# Substitutions in a minibinder against a putative ester cyclase

The target is a putative ester cyclase from Cyanophyceae.

Target sequence: MNNPGNKQIVMRFYEAFNDRNLDKLDRVLQSGWMIHPQLPGQGSALQKYKPIAAAFLAAFPDLQFKIEGTIAEDDTVAVRATIVGTQRGKWLGVAPTGQRIQIVAHDFHRIEAGQIAESWHLEDWLLGMQQMKATI

Starting binder: GEEDEKLIEFILQNPQITNRLLFAYGFYVDNKDDEDSEEYEEAYEKFVREAKKEYKEANGDDDDDEELTDEEAEEFMKIFIEALKEFLR

Co-folded model of the target and the binder:
């Protein structure tokens, strides 16, 4: 594993959320960072992502990504994580219910020049909606 | 109708598509009174079109290059929300 290894670079992405300091993403993500699924609107992916990430942290003030495992090969890191938190703010159009969530997050990140250049995310928000006891 | 219900069932069984729709809708709802709400509405419609396109491809429908009208996208999203409400009961 390089120092910093690709796994360590990727862990800093999740640390930004766990430390509730999204400014750390500016150093972790490339300026041309691409996220899949793509975010709507104009501007860079990072510019569009940070407001969503901030809303996420506000909705779940105790939010934690719990890293269950990582696999690195070539320039790619796969992450198996669990998202946990208690809903204290609006999220996905759902008013806060005070319920705990515990959902799976599976991510892939491509590393280029010591930063994350591209990410693919899949999170179980249908289950998350059930756990929030959403009434929409 | 019945074809819309089948499409929604397919989408709810496909988490990649469902997540895109949930985030697009939630993001739109959370920000519809914002100056940026029109931008999010356009993105929401794009996600709905992509989901419908993926459903058509999965069912062997070769009508993939047809774009939804605004009315069709709104109708699809209303049906998706109603199905989601039933799922969440």
């Amino acid at each position: 594993m390089n120092n910093p290894g690709n796994k360590q670079i990727v862990m800093r992405f999740y640390e930004a959320f766990n430390d509730r300091n999204l400014d750390k993403l500016d150093r972790v993500l490339q300026s041309g960072w691409m996220i899949h699924p793509q975010l709507p609107g104009q501007g860079s992916a990072l510019q569009k992502y940070k407001p969503i990430a901030a809303a996420f942290l506000a909705a779940f003030p105790d939010l934690q990504f719990k890293i269950e495992g990582t696999i690195a090969e070539d320039d790619t890191v796969a992450v198996r994580a669990t998202i946990v938190g208690t809903q204290r703010g609006k999220w996905l159009g759902v008013a806060p219910t005070g319920q705990r969530i515990q959902i799976v997050a599976h991510d892939f990140h491509r590393i280029e020049a010591g930063q994350i250049a591209e990410s693919w995310h899949l999170e179980d928000w249908l289950l998350g909606m059930q756990q929030m006891k959403a009434t929409i | 109708g019945e074809e819309d219900e089948k499409l929604i069932e397919f989408i709810l069984q496909n988490p990649q598509i469902t997540n895109r729709l949930l985030f697009a809708y939630g993001f739109y709802v959370d920000n519809k009174d914002d100056e940026d709400s029109e931008e999010y509405e356009e993105a929401y419609e794009k996600f709905v079109r992509e989901a419908k396109k993926e459903y058509k491809e999965a069912n062997g429908d070769d009508d993939d290059d047809e774009e939804l009208t605004d009315e069709e996208a709104e109708e699809f999203m209303k049906i998706f929300i109603e199905a989601l409400k039933e799922f969440l009961r």

Nothing here is measured in the lab: the structures and the effect of every change are computed predictions.

## F23W, A43V, F87D

In the starting binder, F23 on helix 2 nestles against target W91, L92 and W125. A43 on helix 3 touches target P40, and F87 on helix 4 meets target L126 and Q130.

Predicted affinity decreases sharply, and no reliable complex emerges. Tryptophan may crowd the aromatic site, and aspartate brings a charge up to a leucine, but their effects cannot be separated. The starting binder remains the working design.

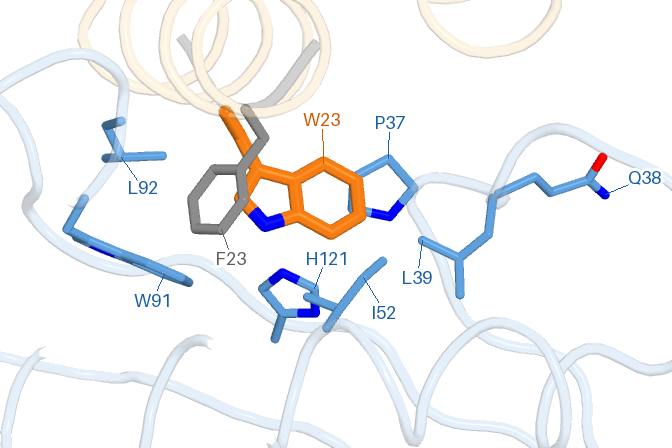
F23W near target W91, L92 and I52, with the old side chain gray, the new one orange and target residues blue. Here and below, any dashes link polar atoms that lie close in one sampled model; some don't hold up in repeat predictions, and the text doesn't count them.

## Q16P, L22T, E39L, L84F

Binder Q16 lies against target L122, and L22 against target W125, L126 and M129. Binder E39 touches target G41 and hydrogen-bonds to the backbone of Q42, while binder L84 contacts target I136.

The result is a large decrease in predicted affinity, with no dependable placement on the target. Proline could disturb helix 2, and threonine offers a polar hydroxyl to three hydrophobic partners.

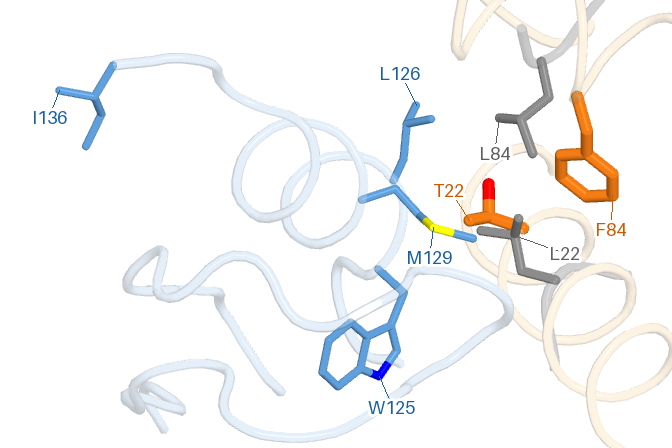
L22T and L84F beside target W125, L126, M129 and I136.

## V29L, F47Q, L68F, I79M

V29 on binder helix 2 rests on target G93, and F47 on helix 3 covers target P40. Binder L68, in a loop, and I79, on helix 4, have no lasting target contacts.

Predicted affinity probably decreases, so the variant is set aside. Binder L29 keeps G93 and forms a backbone hydrogen bond to target K90, but Q47 lets go of P40, and contacts with target W91, W125 and I136 are lost elsewhere. Removing the aromatic ring that faced a proline may outweigh the gains.

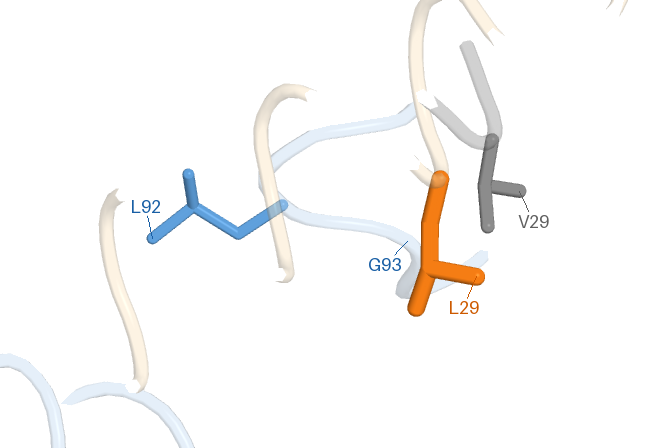
V29L next to target L92 and G93.

## L12N, N19H, E39D

L12 on binder helix 1 only grazes target L126. Binder N19 hydrogen-bonds to the backbone of target E123, and binder E39 meets target G41 and Q42.

Predicted affinity decreases, and the binding mode becomes uncertain. A histidine ring may not reproduce asparagine's hydrogen-bond geometry, though a polar residue at position 12 could also unsettle the binder's fold.

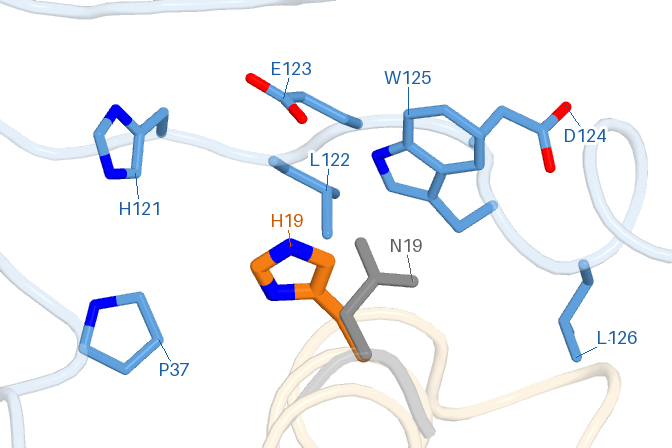
N19H alongside target L122, E123, D124 and W125.

## P15H, L22R, F27G, K85A

Binder P15 brushes target L122, and L22 sits on the target's W125, L126 and M129 patch. Binder F27 contacts target I52, and K85 reaches target I136.

This variant shows a steep decrease in predicted affinity and has no trustworthy pose. Arginine puts a charge on a greasy surface, while glycine removes the side chain facing I52 and tends to weaken helices. Either could be costly.

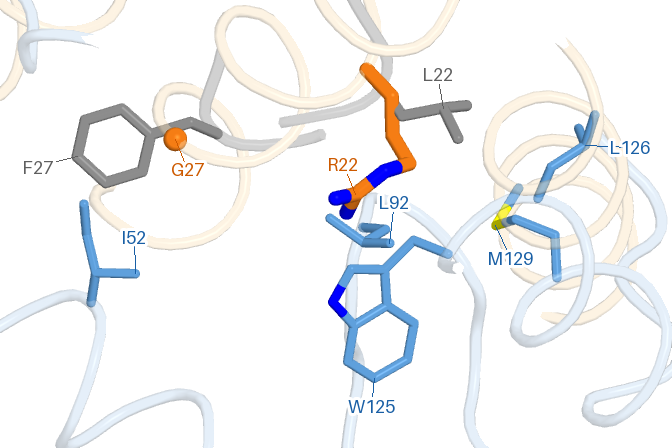
L22R and F27G, overlaid on the earlier design's pose, with target I52, W125, L126 and M129.

## R20F, F23Q, D30L

All three sit on binder helix 2. R20 leans on target P37, and F23 on the target's W91, L92 and W125 cluster. D30 forms a salt bridge with target K90 and a hydrogen bond to the backbone of G93.

Predicted affinity decreases greatly, leaving no credible complex. The chemistry looks mismatched twice: polar glutamine faces hydrophobic side chains, and leucine cannot make the carboxylate's polar bonds.

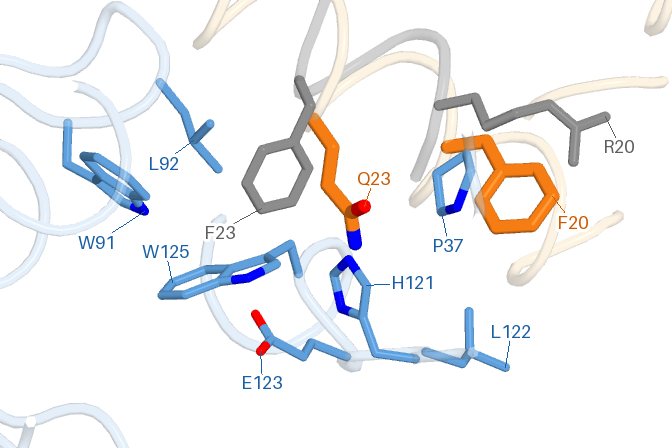
F23Q and R20F among target P37, W91, L92 and W125.

## R20L, F23D, L84I, L88F

Binder R20 and F23 face target P37 and the tryptophan cluster, respectively. On helix 4, L84 touches target I136, and L88 spans target M129, Q130 and I136.

There is a large decrease in predicted affinity, and the binder's position is unresolved. Burying aspartate between tryptophans is the likeliest problem, although reshaping both leucines could contribute.

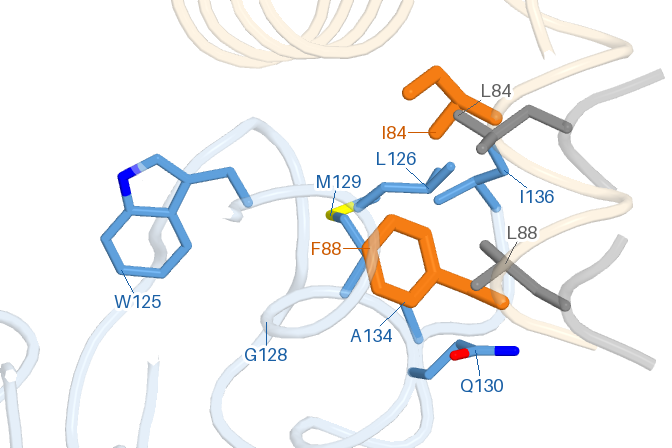
L88F and L84I, superposed on the earlier design's pose, near target M129, Q130 and I136.

## F23W, E39Q, K85Y

Here the binder side chains being replaced contact the target's tryptophan cluster (F23), G41 and Q42 (E39), and I136 (K85).

Predicted affinity decreases heavily, without a well-defined pose. F23W now appears in two poor variants with different companions, which suggests, without proving, that the larger indole ring does not fit.

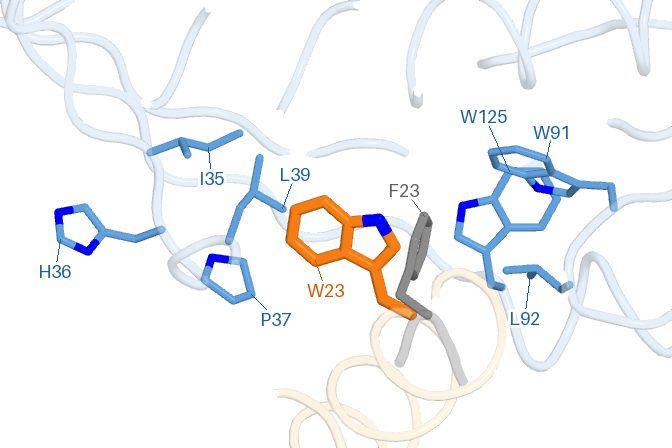
F23W with target P37, W91, L92 and W125.

## L12I, L22F, L84Q

Binder L12 lies at the fringe of target L126, L22 meets target W125, L126 and M129, and L84 sits against target I136.

A major decrease in predicted affinity follows, and no convincing complex forms. Phenylalanine is hydrophobic but may be too bulky at position 22, while glutamine is a poor partner for isoleucine.

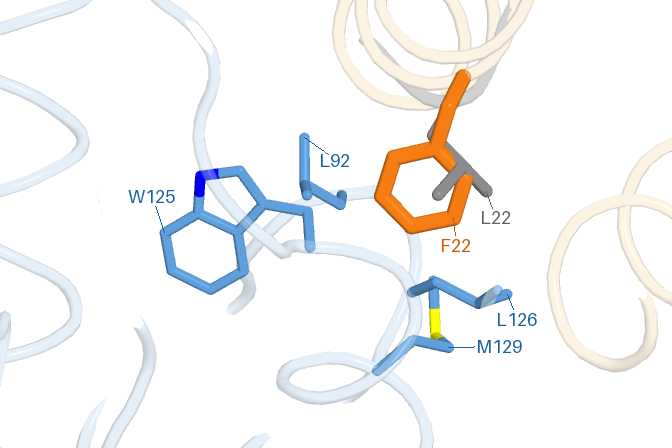
L22F facing target W125, L126 and M129.

## F27L, A83F, K85R

Binder F27 contacts target I52, and K85 contacts target I136. A83, on binder helix 4, makes no persistent contact with the target.

Predicted affinity increases substantially, and this becomes the working design. L27 reaches both I52 and L92 of the target. R85 keeps I136 and adds a hydrogen bond to its backbone, while F83 stays off the target. Binder D30 gains contact with target W91 and a hydrogen bond to the L92 backbone, although binder N19 loses its bond to target E123 and some packing on W125 and L126 goes.

Leucine may fit between two aliphatic side chains better than a flat ring, and arginine offers more hydrogen-bond donors than lysine. No substitution can be credited alone.

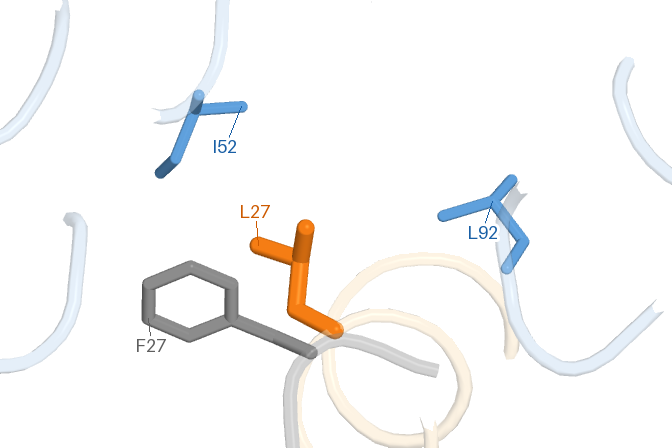
F27L beside target I52 and L92.

## R20L, F23I, R85N

In the new working design, R20 touches target P37, F23 fills the target's tryptophan cluster, and R85 holds target I136 by packing and a hydrogen bond.

Predicted affinity decreases by a wide margin, and the pose is unreliable. Asparagine is probably too short to replace arginine at I136, and β-branched isoleucine may suit the phenylalanine site poorly.

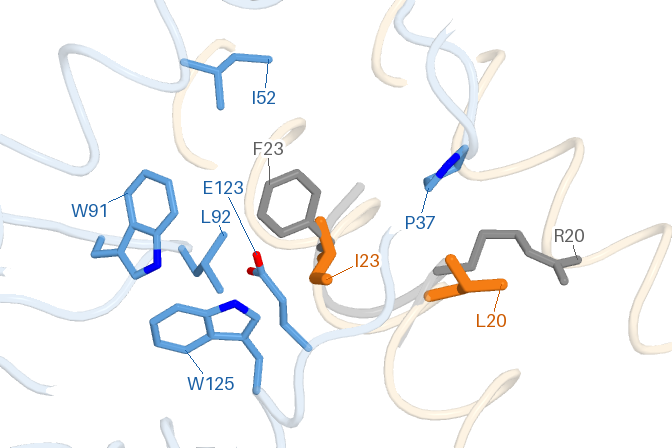
F23I and R20L near target P37, W91, L92 and W125.

## Q16R, D30P, E39K

Binder Q16 and E39 touch target L122 and G41, respectively. Binder D30 lies along the target's K90 to G93 loop, hydrogen-bonding to K90, L92 and G93.

The variant brings a severe decrease in predicted affinity, with no settled binding mode. Proline lacks both the carboxylate and a backbone NH, so it would probably dismantle that network and distort helix 2.

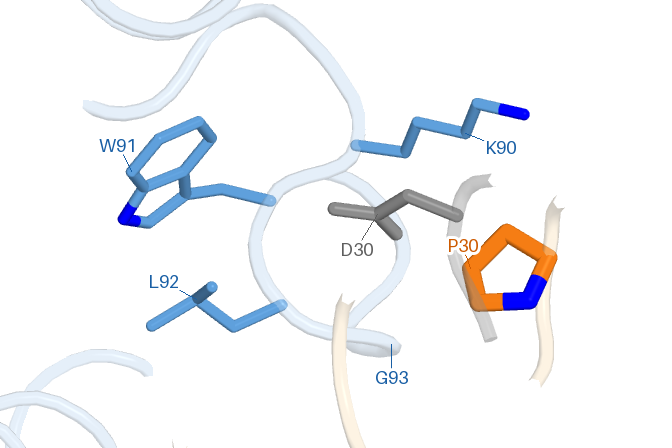
D30P, placed on the earlier design's pose, against target K90, W91, L92 and G93.

## F23W, G26R, F47L, I81L

Binder F23 occupies the tryptophan cluster, and nearby G26 skims target L92 and G93. Binder F47 now contacts target P37, and I81 contacts target I136.

Predicted affinity decreases drastically, and the complex is ill-defined. Besides the recurring tryptophan, a long arginine may obstruct the close approach to the target loop that glycine allows.

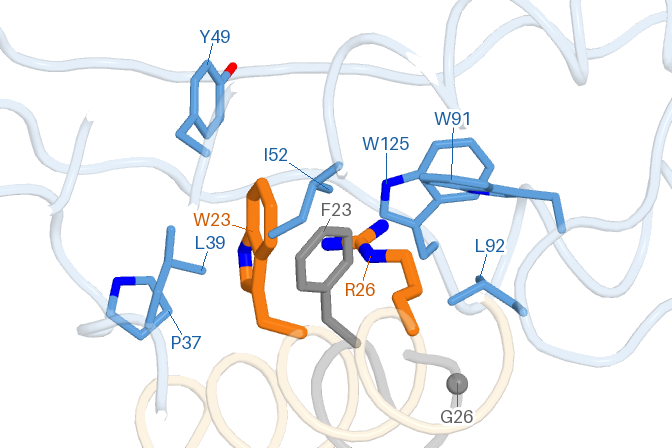
F23W and G26R with target I52, W91, L92 and W125.

## Q16E, E39D, K56L, F87Y

Binder Q16 rests on target L122, and E39 on target G41. Neither K56, on helix 3, nor F87 holds a steady target contact in the working design.

Predicted affinity increases, and all four substitutions are carried forward. D39 keeps G41, E16 only brushes L122, Y87 lightly meets target L126 and Q130, and L56 stays clear of the target. These contacts do not explain the gain. They do show that aspartate can serve at position 39, despite its earlier appearance with L12N and N19H.

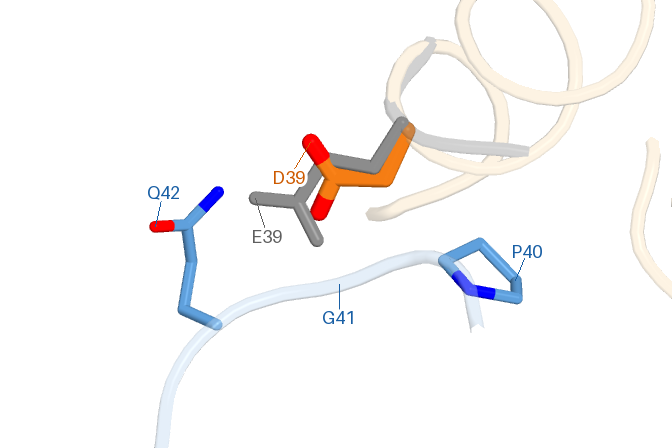
E39D beside target P40, G41 and Q42.

## D30L, Y40M, Y87H

Binder D30 hydrogen-bonds along the target's K90 to G93 loop, binder Y40 lies on target P40, and binder Y87 grazes target L126 and Q130.

Predicted affinity decreases steeply, with no reliable pose. Every replacement of D30 has now accompanied such a loss, consistent with the loop needing a hydrogen-bond acceptor. Taking the tyrosine ring off P40 may add to it.

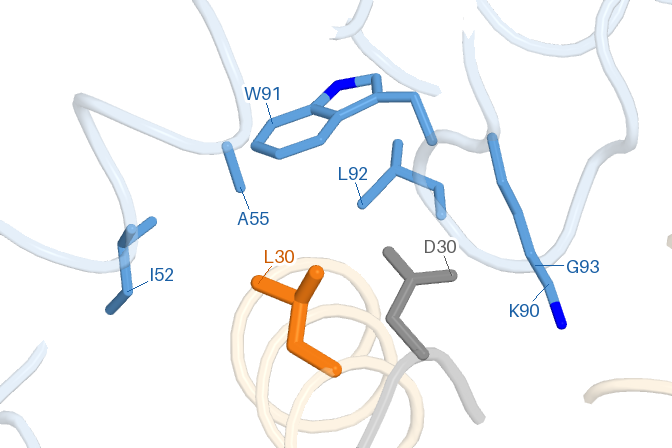
D30L near target K90, W91, L92 and G93.

## N19W, L22Q, F23L, L27R

Binder N19 now touches target D124 and hydrogen-bonds to the backbone of W125 and L126. Further along helix 2, L22 contacts target L126, F23 the tryptophan cluster, and L27 target I52 and L92.

The decrease in predicted affinity is large, and no dependable complex remains. Tryptophan probably cannot replace the small amide's backbone bonds, and glutamine and arginine bring polar groups to hydrophobic sites.

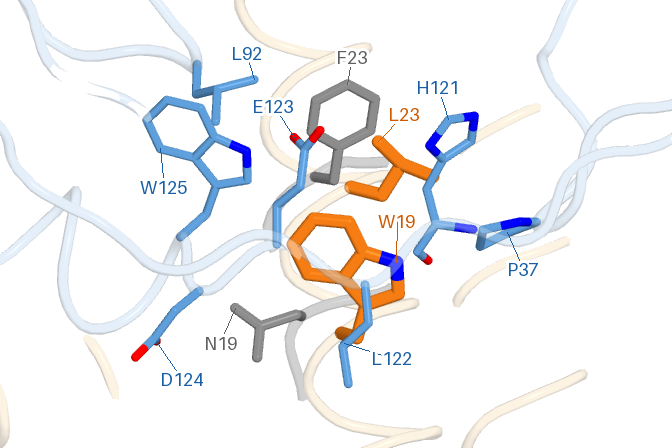
N19W and F23L, overlaid on the earlier design's pose, with target L92, D124 and W125.

## L7A, L22V, V29L

L7 on binder helix 1 has no regular target contact. Binder L22 touches only target L126, and V29 only target G93.

Predicted affinity increases, making this the working design. Although smaller, V22 reaches target W125, L126 and M129, while L29 bridges target G93 and I136. A7 stays off the target, and binder Y25 and L84 also pick up I136. Compact valine may let helix 2 seat more snugly, with leucine extending its reach. The earlier doubtful result with V29L may therefore reflect its companions or background.

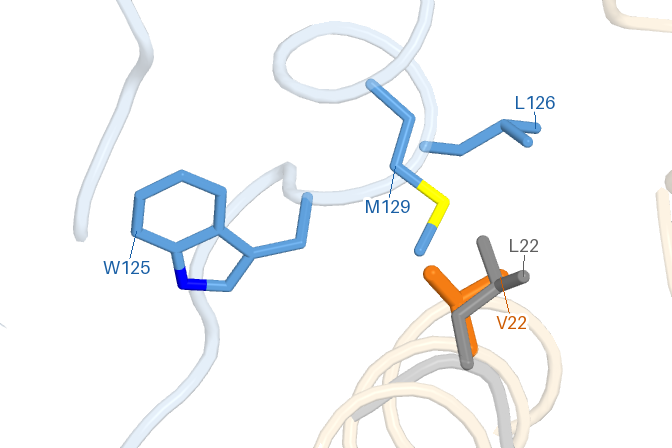
L22V facing target W125, L126 and M129.

## I8R, R20H, F23L

Binder I8, on helix 1, makes no lasting target contact. Binder R20 lies on target P37, and F23 on target W91, L92 and W125.

Predicted affinity is essentially unchanged, and the working design stays. R8 remains off the target, while H20 keeps P37 and hydrogen-bonds to the backbone of target H121. L23 only skims L92 and W125, but binder L27 picks up target W91. Binder Y25 and L29 lose target I136. Gains may offset losses here, so phenylalanine at position 23 is not indispensable.

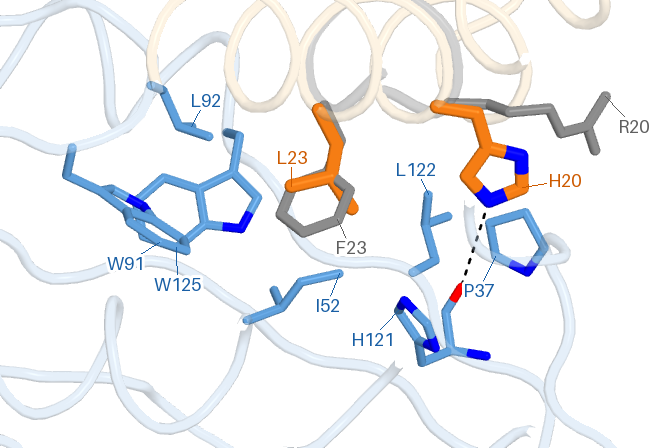
F23L and R20H among target P37, W91, L92, H121 and W125.

## The final design

The best design carries L7A, Q16E, L22V, F27L, V29L, E39D, K56L, A83F, K85R and F87Y. Its predicted affinity is far above that of the starting binder, and its interface is modelled with confidence.

Final binder: GEEDEKAIEFILQNPEITNRLVFAYGLYLDNKDDEDSEDYEEAYEKFVREAKKEYLEANGDDDDDEELTDEEAEEFMKIFIEFLREYLR

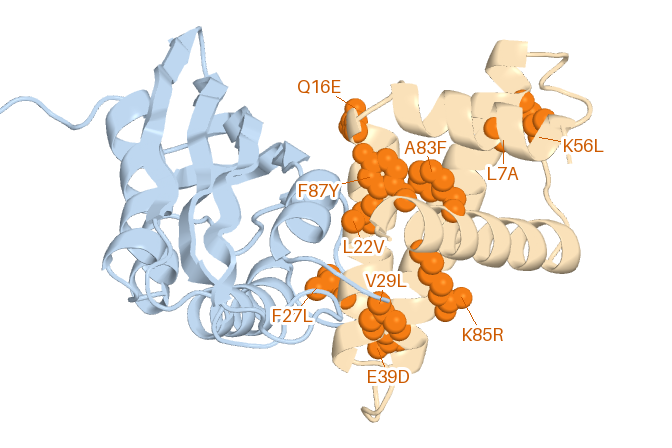
The whole final complex, with the target pale blue, the binder pale orange and side chains that differ from the start as orange spheres.

## What this target wants from a binder

The predictions favor a hydrophobic face on binder helix 2, with side chains sized to their sites. Compact valine at position 22 suits target W125, L126 and M129. Phenylalanine at 23 covers target W91, L92 and W125, with leucine tolerated in one setting. Leucines at 27 and 29 reach target I52 and L92, and G93 and I136, respectively.

Small polar residues flank this face and bind the target's backbone: binder N19 at W125 and L126, and binder D30 at L92 and G93. On helix 4, the predictions favor leucines at 84 and 88 and arginine at 85 around target I136, with tyrosine at 87 against target L126 and Q130. On helix 3, aromatic rings at 40 and 47 cover target P40 and P37.

The predictions disfavor polar or charged side chains at binder positions 22, 23 and 27, extra bulk at 19, 22, 23 and 26, proline in helix 2, and loss of the aspartate at 30. Because every variant combines substitutions, these preferences are inferred from patterns rather than isolated effects.